# Mutations in a minibinder against a FeoA domain protein

The target was a FeoA domain protein from Clostridium.

Target sequence: MFANLSMNKLRKSKNMSESKNRLPVHKFGVNLTEIEVGKSAKVRELQGNTILIKMLKSMGIIPDTIIIKKSAILAEGPIVIEKGPMQFAVGYEMARNIIVDPI

Starting binder sequence: DNPVQIKKTKNSLIVVVAYVAMIYYKEDGKYYLEVYAVDSPDVNDYEKDPDNGVIIVSKKREDIINVLKKLIKELQ

Here is the predicted structure of the unmutated complex.
Amino acid sequence: MFANLSMNKLRKSKNMSESKNRLPVHKFGVNLTEIEVGKSAKVRELQGNTILIKMLKSMGIIPDTIIIKKSAILAEGPIVIEKGPMQFAVGYEMARNIIVDPI
Amino acid sequence: DNPVQIKKTKNSLIVVVAYVAMIYYKEDGKYYLEVYAVDSPDVNDYEKDPDNGVIIVSKKREDIINVLKKLIKELQ
């Protein structure tokens, strides 16, 4: 559903090595970047600042939501997920803040 | 409390509220909403943070418009 040009709009500008959101909670769960393409997962927790959480919440990406990881085309590039009738291309840092339980 | 700023371009509707930019457009029979954290609340002068953005697509306009409305309500 997404063209390559649309995916390029979410290209990262720099490397993000040690994220503050990767503390002990991350070690007991996985984020959206860490699951296998083609797999379903249930959202467990949204991390990150208040603005990012409001963005995701408004899109219906909240705890207990089931999503499907459709693609991850570039290393540290955007990740495409499917939720119901919609597809979302999620920027890499935002995807690292979506903690999921693989199904 | 936060002002809603709206700018229409040739092919898109741009909405900025509270350091979030929302860009709505139709392309190739599909409806898109791009949502970015931005460095300025000024619809005429902001830079997006692409790592903290989402692009949403649906074949149904209402799916996209409903998300846009929810975002504006949450951010005001």

All structures and changes in binding described here were computed, and none was measured.

## Contacts with the target's helices and N-terminal segment

The Leu71→Lys variant was predicted to bind far worse than the starting design. Leu71, in the binder's helix, had rested against target Met55 and Ser58, whereas with lysine the complex could not be modelled reliably. A charged group is probably costly against this methionine surface.

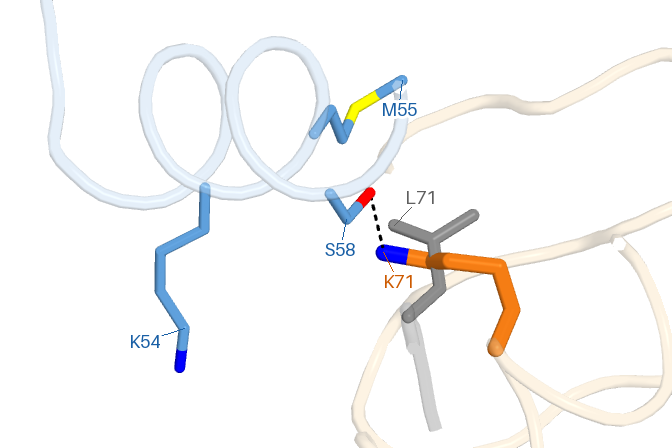
Leu71→Lys near target Lys54, Met55 and Ser58, with the old side chain in gray, the new one in orange and target residues in blue. Here and below, any dashes link polar atoms that lie close in one sampled model; only those that persist from model to model count as bonds in the text.

With Tyr19→Leu applied to the starting design, predicted binding was roughly maintained. Both residues only grazed target Ile51 from a binder loop, so the aromatic ring seemed to contribute little. The mutation was not retained.

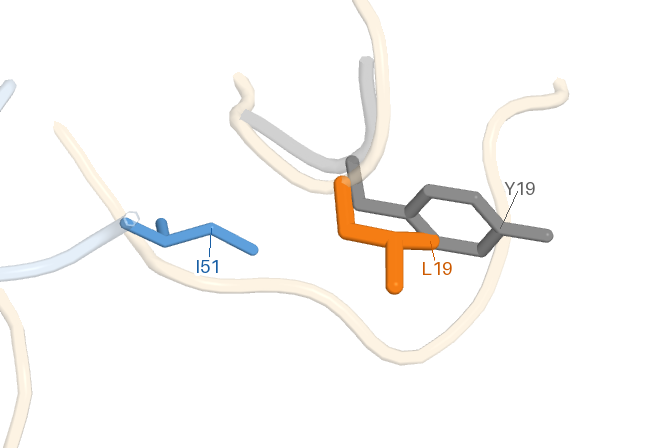
Tyr19→Leu beside target Ile51.

For Glu34→Arg, the computed result was a loss in binding relative to the best design so far, still the starting sequence. Glu34, on binder strand 4, had formed a salt bridge with target Lys9. Arginine found no stable partner, and binder contacts with target Met1, Phe2 and Leu10 also disappeared. Replacing attraction with like-charge repulsion may have loosened the target's N-terminal segment.

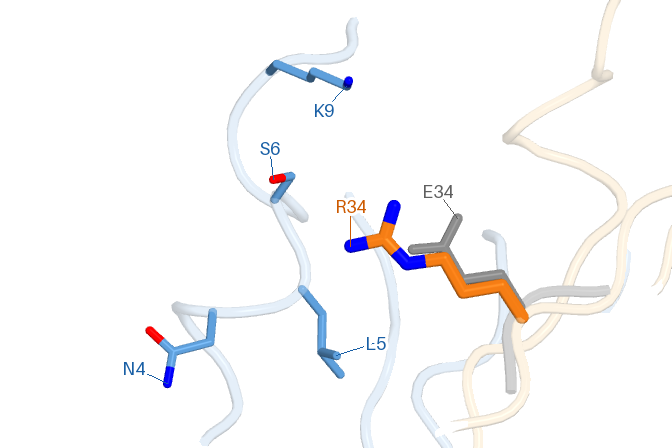
Glu34→Arg with target Asn4, Leu5, Ser6 and Lys9.

The Lys70→Phe variant was predicted to bind much more weakly. Lys70, in the binder's helix, had only brushed target Ser58. Phenylalanine lay against that serine, but binder Glu74 lost touch with target Lys54, and binder Lys30 and Val57 with target Met1. A rigid, nonpolar ring may suit this polar spot poorly, although the local contacts did not explain so large an effect.

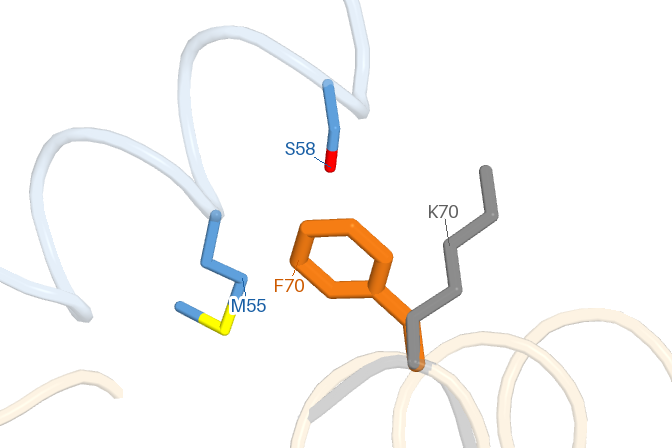
Lys70→Phe near target Met55 and Ser58, with the old binder laid onto the new pose.

With Glu34→Lys applied, predicted binding was reduced. Like arginine, lysine gave up the salt bridge to target Lys9 and made no lasting contact, while interactions with target Met1 and Leu10 fell away. Together, these variants suggested that a positive charge is unwelcome opposite Lys9.

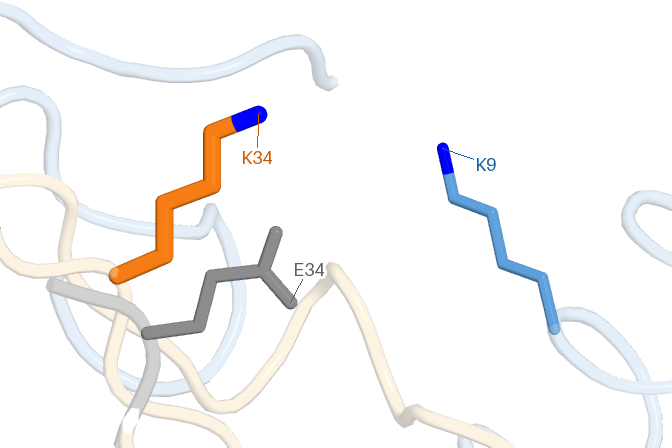
Glu34→Lys with target Lys9.

## The paired strand and its surroundings

Val54→His gave a large loss in computed binding. Val54 sat on binder strand 5, whose backbone paired with the target's between Gln87 and Gly91, and its side chain met target Met59, Phe88, Val90 and Met94. Histidine yielded no dependable model of the complex. Its larger, polar ring was probably hard to accommodate in this hydrophobic cluster.

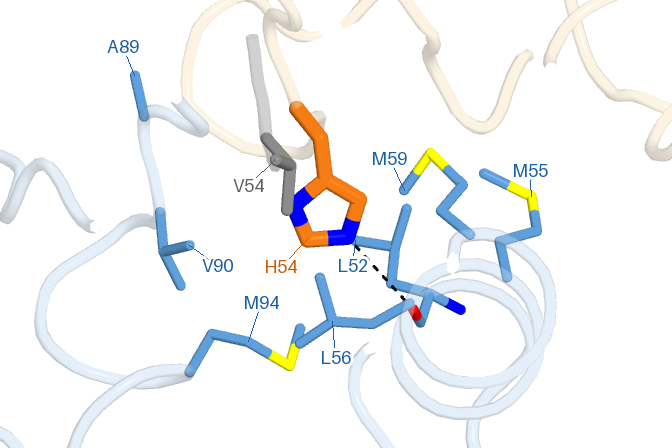
Val54→His among target residues including Met59, Val90 and Met94.

The Asn52→Glu variant was predicted to bind about as well as the starting design and was set aside. Asn52, in the loop before binder strand 5, had touched target Leu52. Glutamate kept that contact and also reached target Glu93, but proximity to another acidic residue brought no evident benefit.

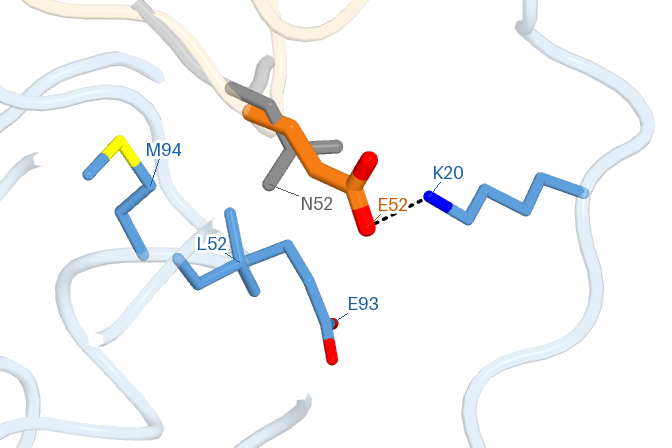
Asn52→Glu with target Lys20, Leu52, Glu93 and Met94.

With Leu71→His applied, predicted binding was greatly reduced. Histidine kept the leucine's contacts with target Met55 and Ser58 and added Met59. Elsewhere, binder Asp51 gained a salt bridge to target Lys20, and binder Val54 parted from target Met94. As with lysine, the likely problem was polarity against methionine, which added contacts did not offset.

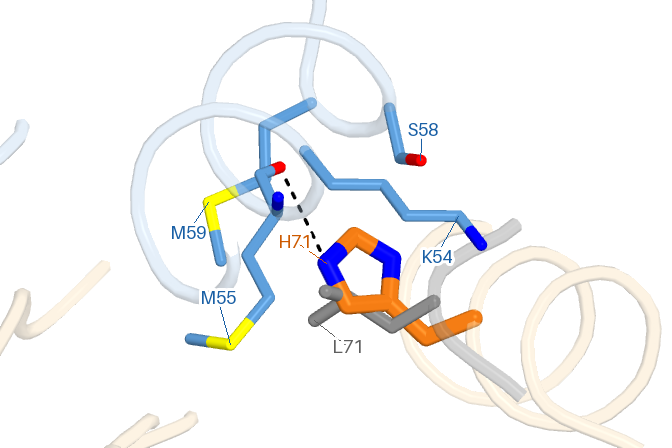
Leu71→His with target Lys54, Met55, Ser58 and Met59.

For Val54→Ala, the computed result was a gain in binding over the starting design. Alanine touched only target Met59, giving up the valine's contacts with Phe88, Val90 and Met94. Binder Val35 and Tyr36 also lost contact with target Met59 and Leu10, respectively. These losses did not explain the gain, but a smaller side chain may have let the paired strands settle with less crowding. This variant became the best design so far and the basis for subsequent mutations.

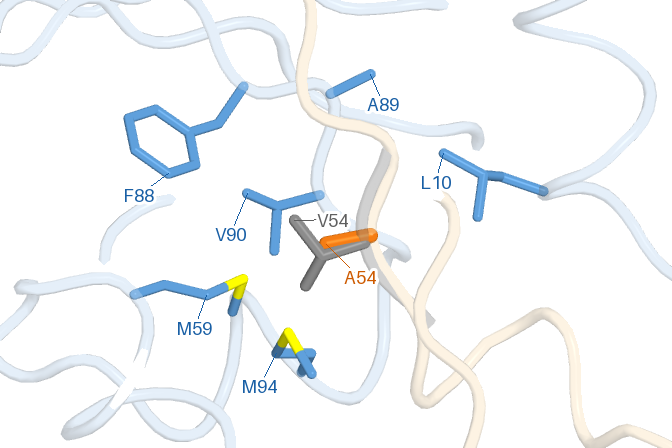
Val54→Ala near target Met59, Phe88, Val90 and Met94.

The Asp51→Asn variant was predicted to bind about as well as the Ala54 design and was not kept. In that design, binder loop residue Asp51 formed a salt bridge with target Lys12 and backbone hydrogen bonds with target Glu93 and Met94. Asparagine lost the salt bridge but preserved the hydrogen bonds, suggesting that the backbone mattered more here than the charge.

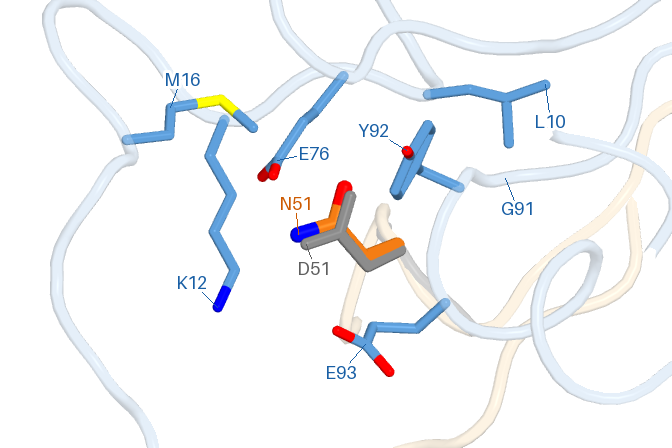
Asp51→Asn with target residues including Lys12 and Glu93.

With Ala54→Pro applied, predicted binding fell sharply. Alanine had contacted target Met59, whereas proline gave no trustworthy bound arrangement. Proline lacks an amide hydrogen and constrains the backbone, so it probably distorted the strand between binder Gly53 and Ile55, which hydrogen-bonded to target Gly91 and Ala89.

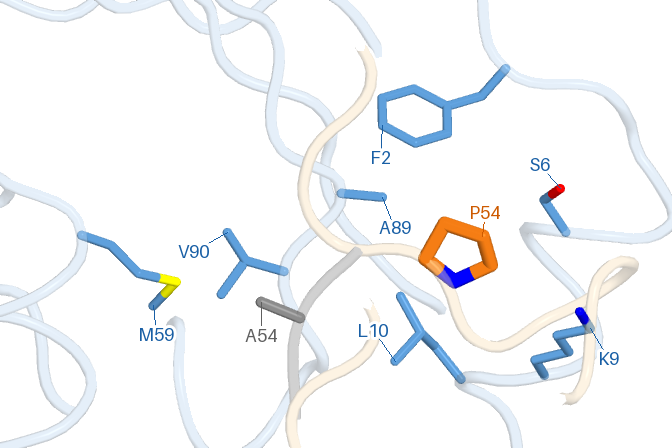
Ala54→Pro near target Met59, Ala89 and Val90, with the variant laid onto the earlier design's pose.

Ala54→Tyr produced a large computed loss in binding relative to the best design so far. Tyrosine reached beyond target Met59 to Leu52, Leu56, Val90 and Met94, but the binder shifted, and its Tyr25 and Glu34 both released target Lys9. Considered with histidine, valine and alanine, this suggested a site with little room, where a ring could fit only by displacing the binder.

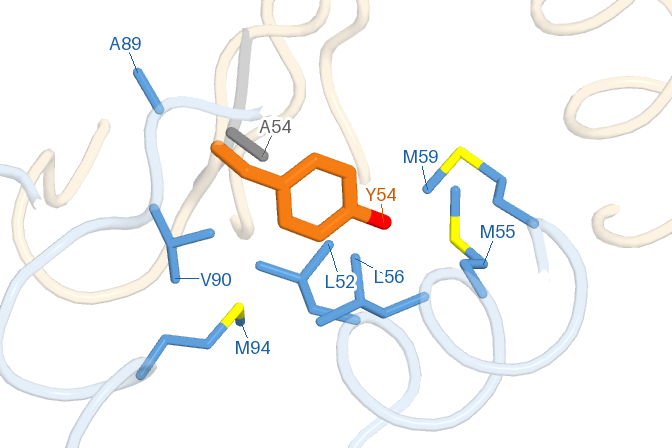
Ala54→Tyr among target residues including Leu52, Leu56, Met59, Val90 and Met94.

## The binder's helix, loop and neighbouring strands

The Lys70→Gln variant was predicted to bind about the same and was not adopted. In the Ala54 design, Lys70 lay against target Ser58, and glutamine did likewise. The positive charge thus seemed dispensable, and the earlier phenylalanine result pointed to a preference for flexible, polar side chains.

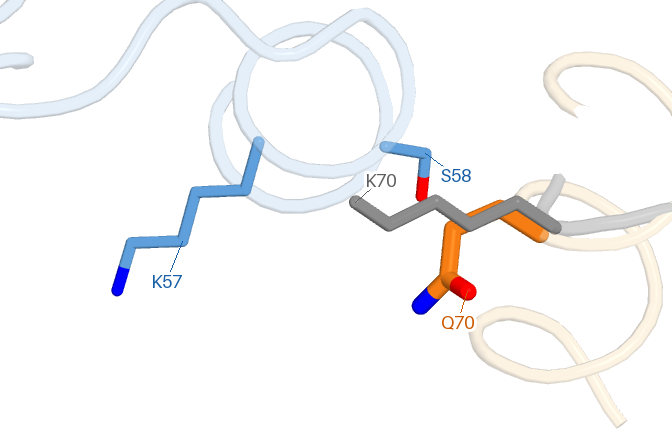
Lys70→Gln with target Lys57 and Ser58.

With Asn52→Pro applied, predicted binding was severely reduced. Asn52 had touched target Leu52 and Glu93 in the Ala54 design, but the proline variant could not be placed on the target with confidence. Its ring may have prevented the loop conformation that let flanking Asp51 and Gly53 hydrogen-bond to the target's backbone.

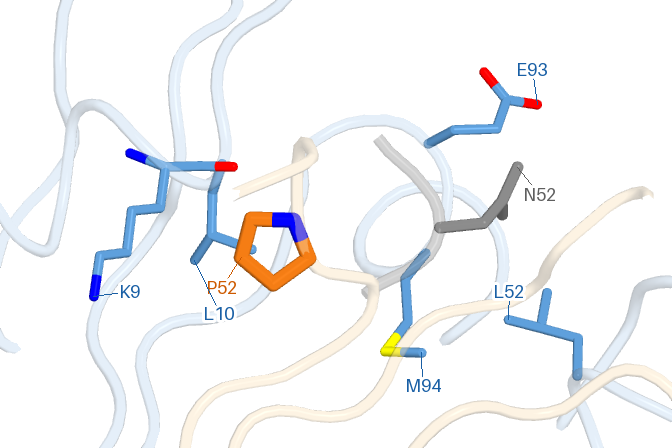
Asn52→Pro near target Leu52, Glu93 and Met94, with the variant laid onto the earlier design's pose.

For Tyr25→Gln, the computed result was a large loss in binding. Tyr25, on binder strand 3, had hydrogen-bonded to target Lys9, whereas glutamine held no persistent contact. The binder moved, bringing its Tyr19 against target Ile51 and Met55 but separating its Val20 from Met55 and its Glu34 from Lys9. The tyrosine may have supported the binder's sheet and orientation as well as supplying a hydrogen bond.

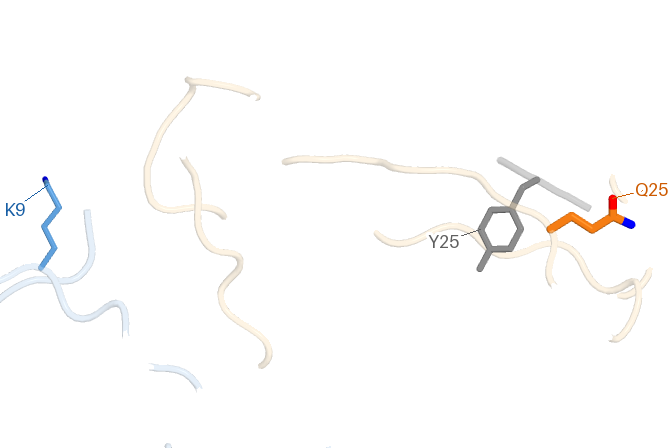
Tyr25→Gln with target Lys9.

The Asn52→Val variant was predicted to bind far worse. Valine kept the asparagine's contact with target Glu93 but lost target Leu52, and binder contacts with target Phe2, Arg11 and Met55 also lapsed. Since glutamate was tolerated and proline was not, this loop may need a conformation that residues constrained close to the backbone, including β-branched valine, adopt poorly.

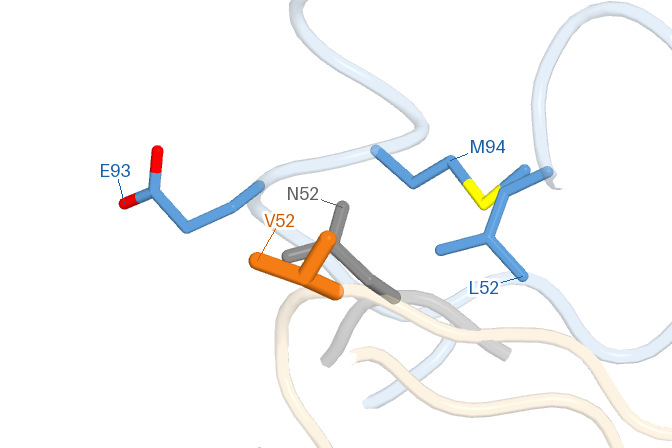
Asn52→Val with target Leu52, Glu93 and Met94.

With Val35→Ile applied, predicted binding was essentially maintained. Val35, on binder strand 4, had contacted target Met55, and the longer isoleucine reached Met59 as well. Either aliphatic residue appeared to suit these methionines, and valine was retained.

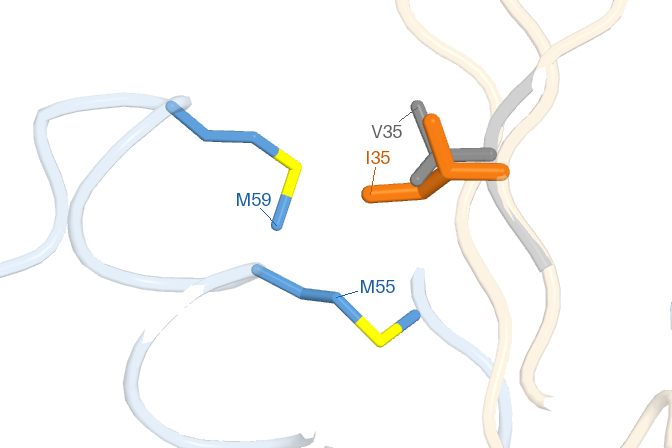
Val35→Ile with target Met55 and Met59.

Lys30→Arg was computed to bind on a par with the best design so far and was not carried forward. Lys30, also on binder strand 4, had hydrogen-bonded to the backbone of target Met1, while arginine made no consistent contact. That bond to a potentially mobile chain end probably contributed little.

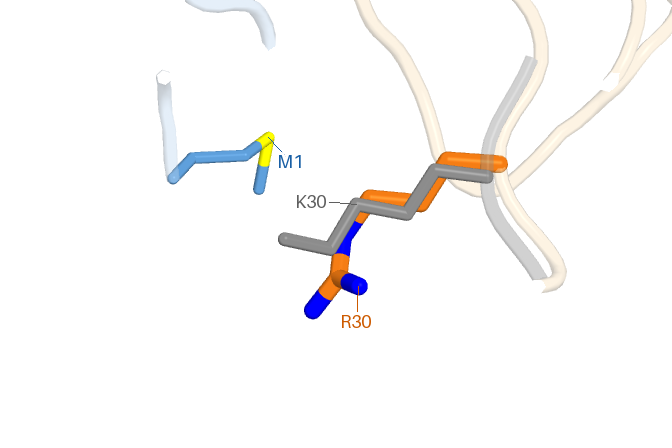
Lys30→Arg with target Met1.

The Ala37→Leu variant was predicted to bind better than the Ala54 design and was kept. Ala37, on binder strand 4, had scarcely reached target Met55, whereas leucine nestled against both Ile51 and Met55. Binder Val67 gained contact with target Ser58, and binder Glu74 a hydrogen bond involving the backbone at target Lys54. The salt bridge from binder Glu34 to target Lys9 was lost, so filling hydrophobic space along the target's helix apparently outweighed it.

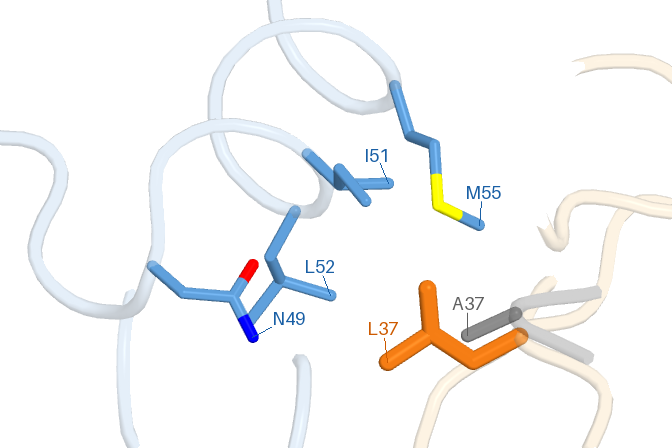
Ala37→Leu with target Asn49, Ile51, Leu52 and Met55.

## The interface as a whole

The best design overall combined Val54→Ala and Ala37→Leu. Its interface was modelled with confidence, and it was predicted to bind better than the starting design.

Final binder sequence: DNPVQIKKTKNSLIVVVAYVAMIYYKEDGKYYLEVYLVDSPDVNDYEKDPDNGAIIVSKKREDIINVLKKLIKELQ

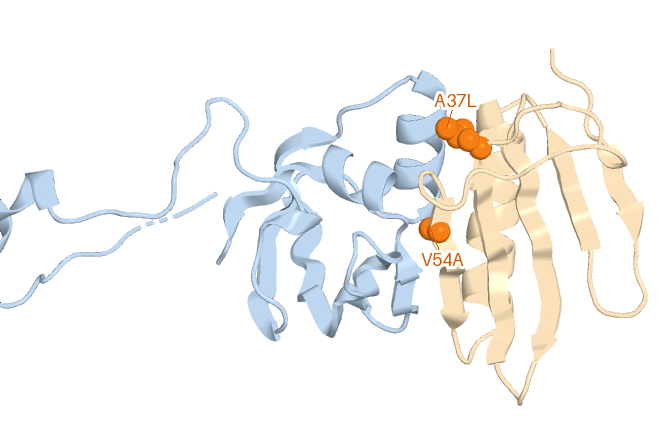
The final complex, with the target in pale blue, the binder in pale orange and the side chains that differ from the start as orange spheres.

The predictions favored a binder that paired a strand with the target's and covered the adjoining hydrophobic helix. Binder Gly53, Ile55 and Val57 made backbone hydrogen bonds with target Gly91, Ala89 and Gln87, and binder Asp51 extended these to Glu93 and Met94. Position 54 did best with a small alanine, and fared badly with histidine, tyrosine or proline. Position 52 accepted asparagine or glutamate, but not valine or proline.

Against target Ile51, Met55, Met59 and Phe88, the models favored aliphatic side chains: binder Val20, valine or isoleucine at 35, Leu37, Ile56, Val67 and Leu71. Leucine outperformed alanine at 37, while lysine and histidine were strongly disfavored at 71. Position 70, beside target Ser58, suited lysine or glutamine rather than phenylalanine.

Contacts with the target's N-terminal segment were absent from the final interface, and the changes tried at binder positions 19, 30 and 51 mattered little. Even so, the predictions favored keeping binder Tyr25 and avoiding a positive charge at position 34, which had faced target Lys9.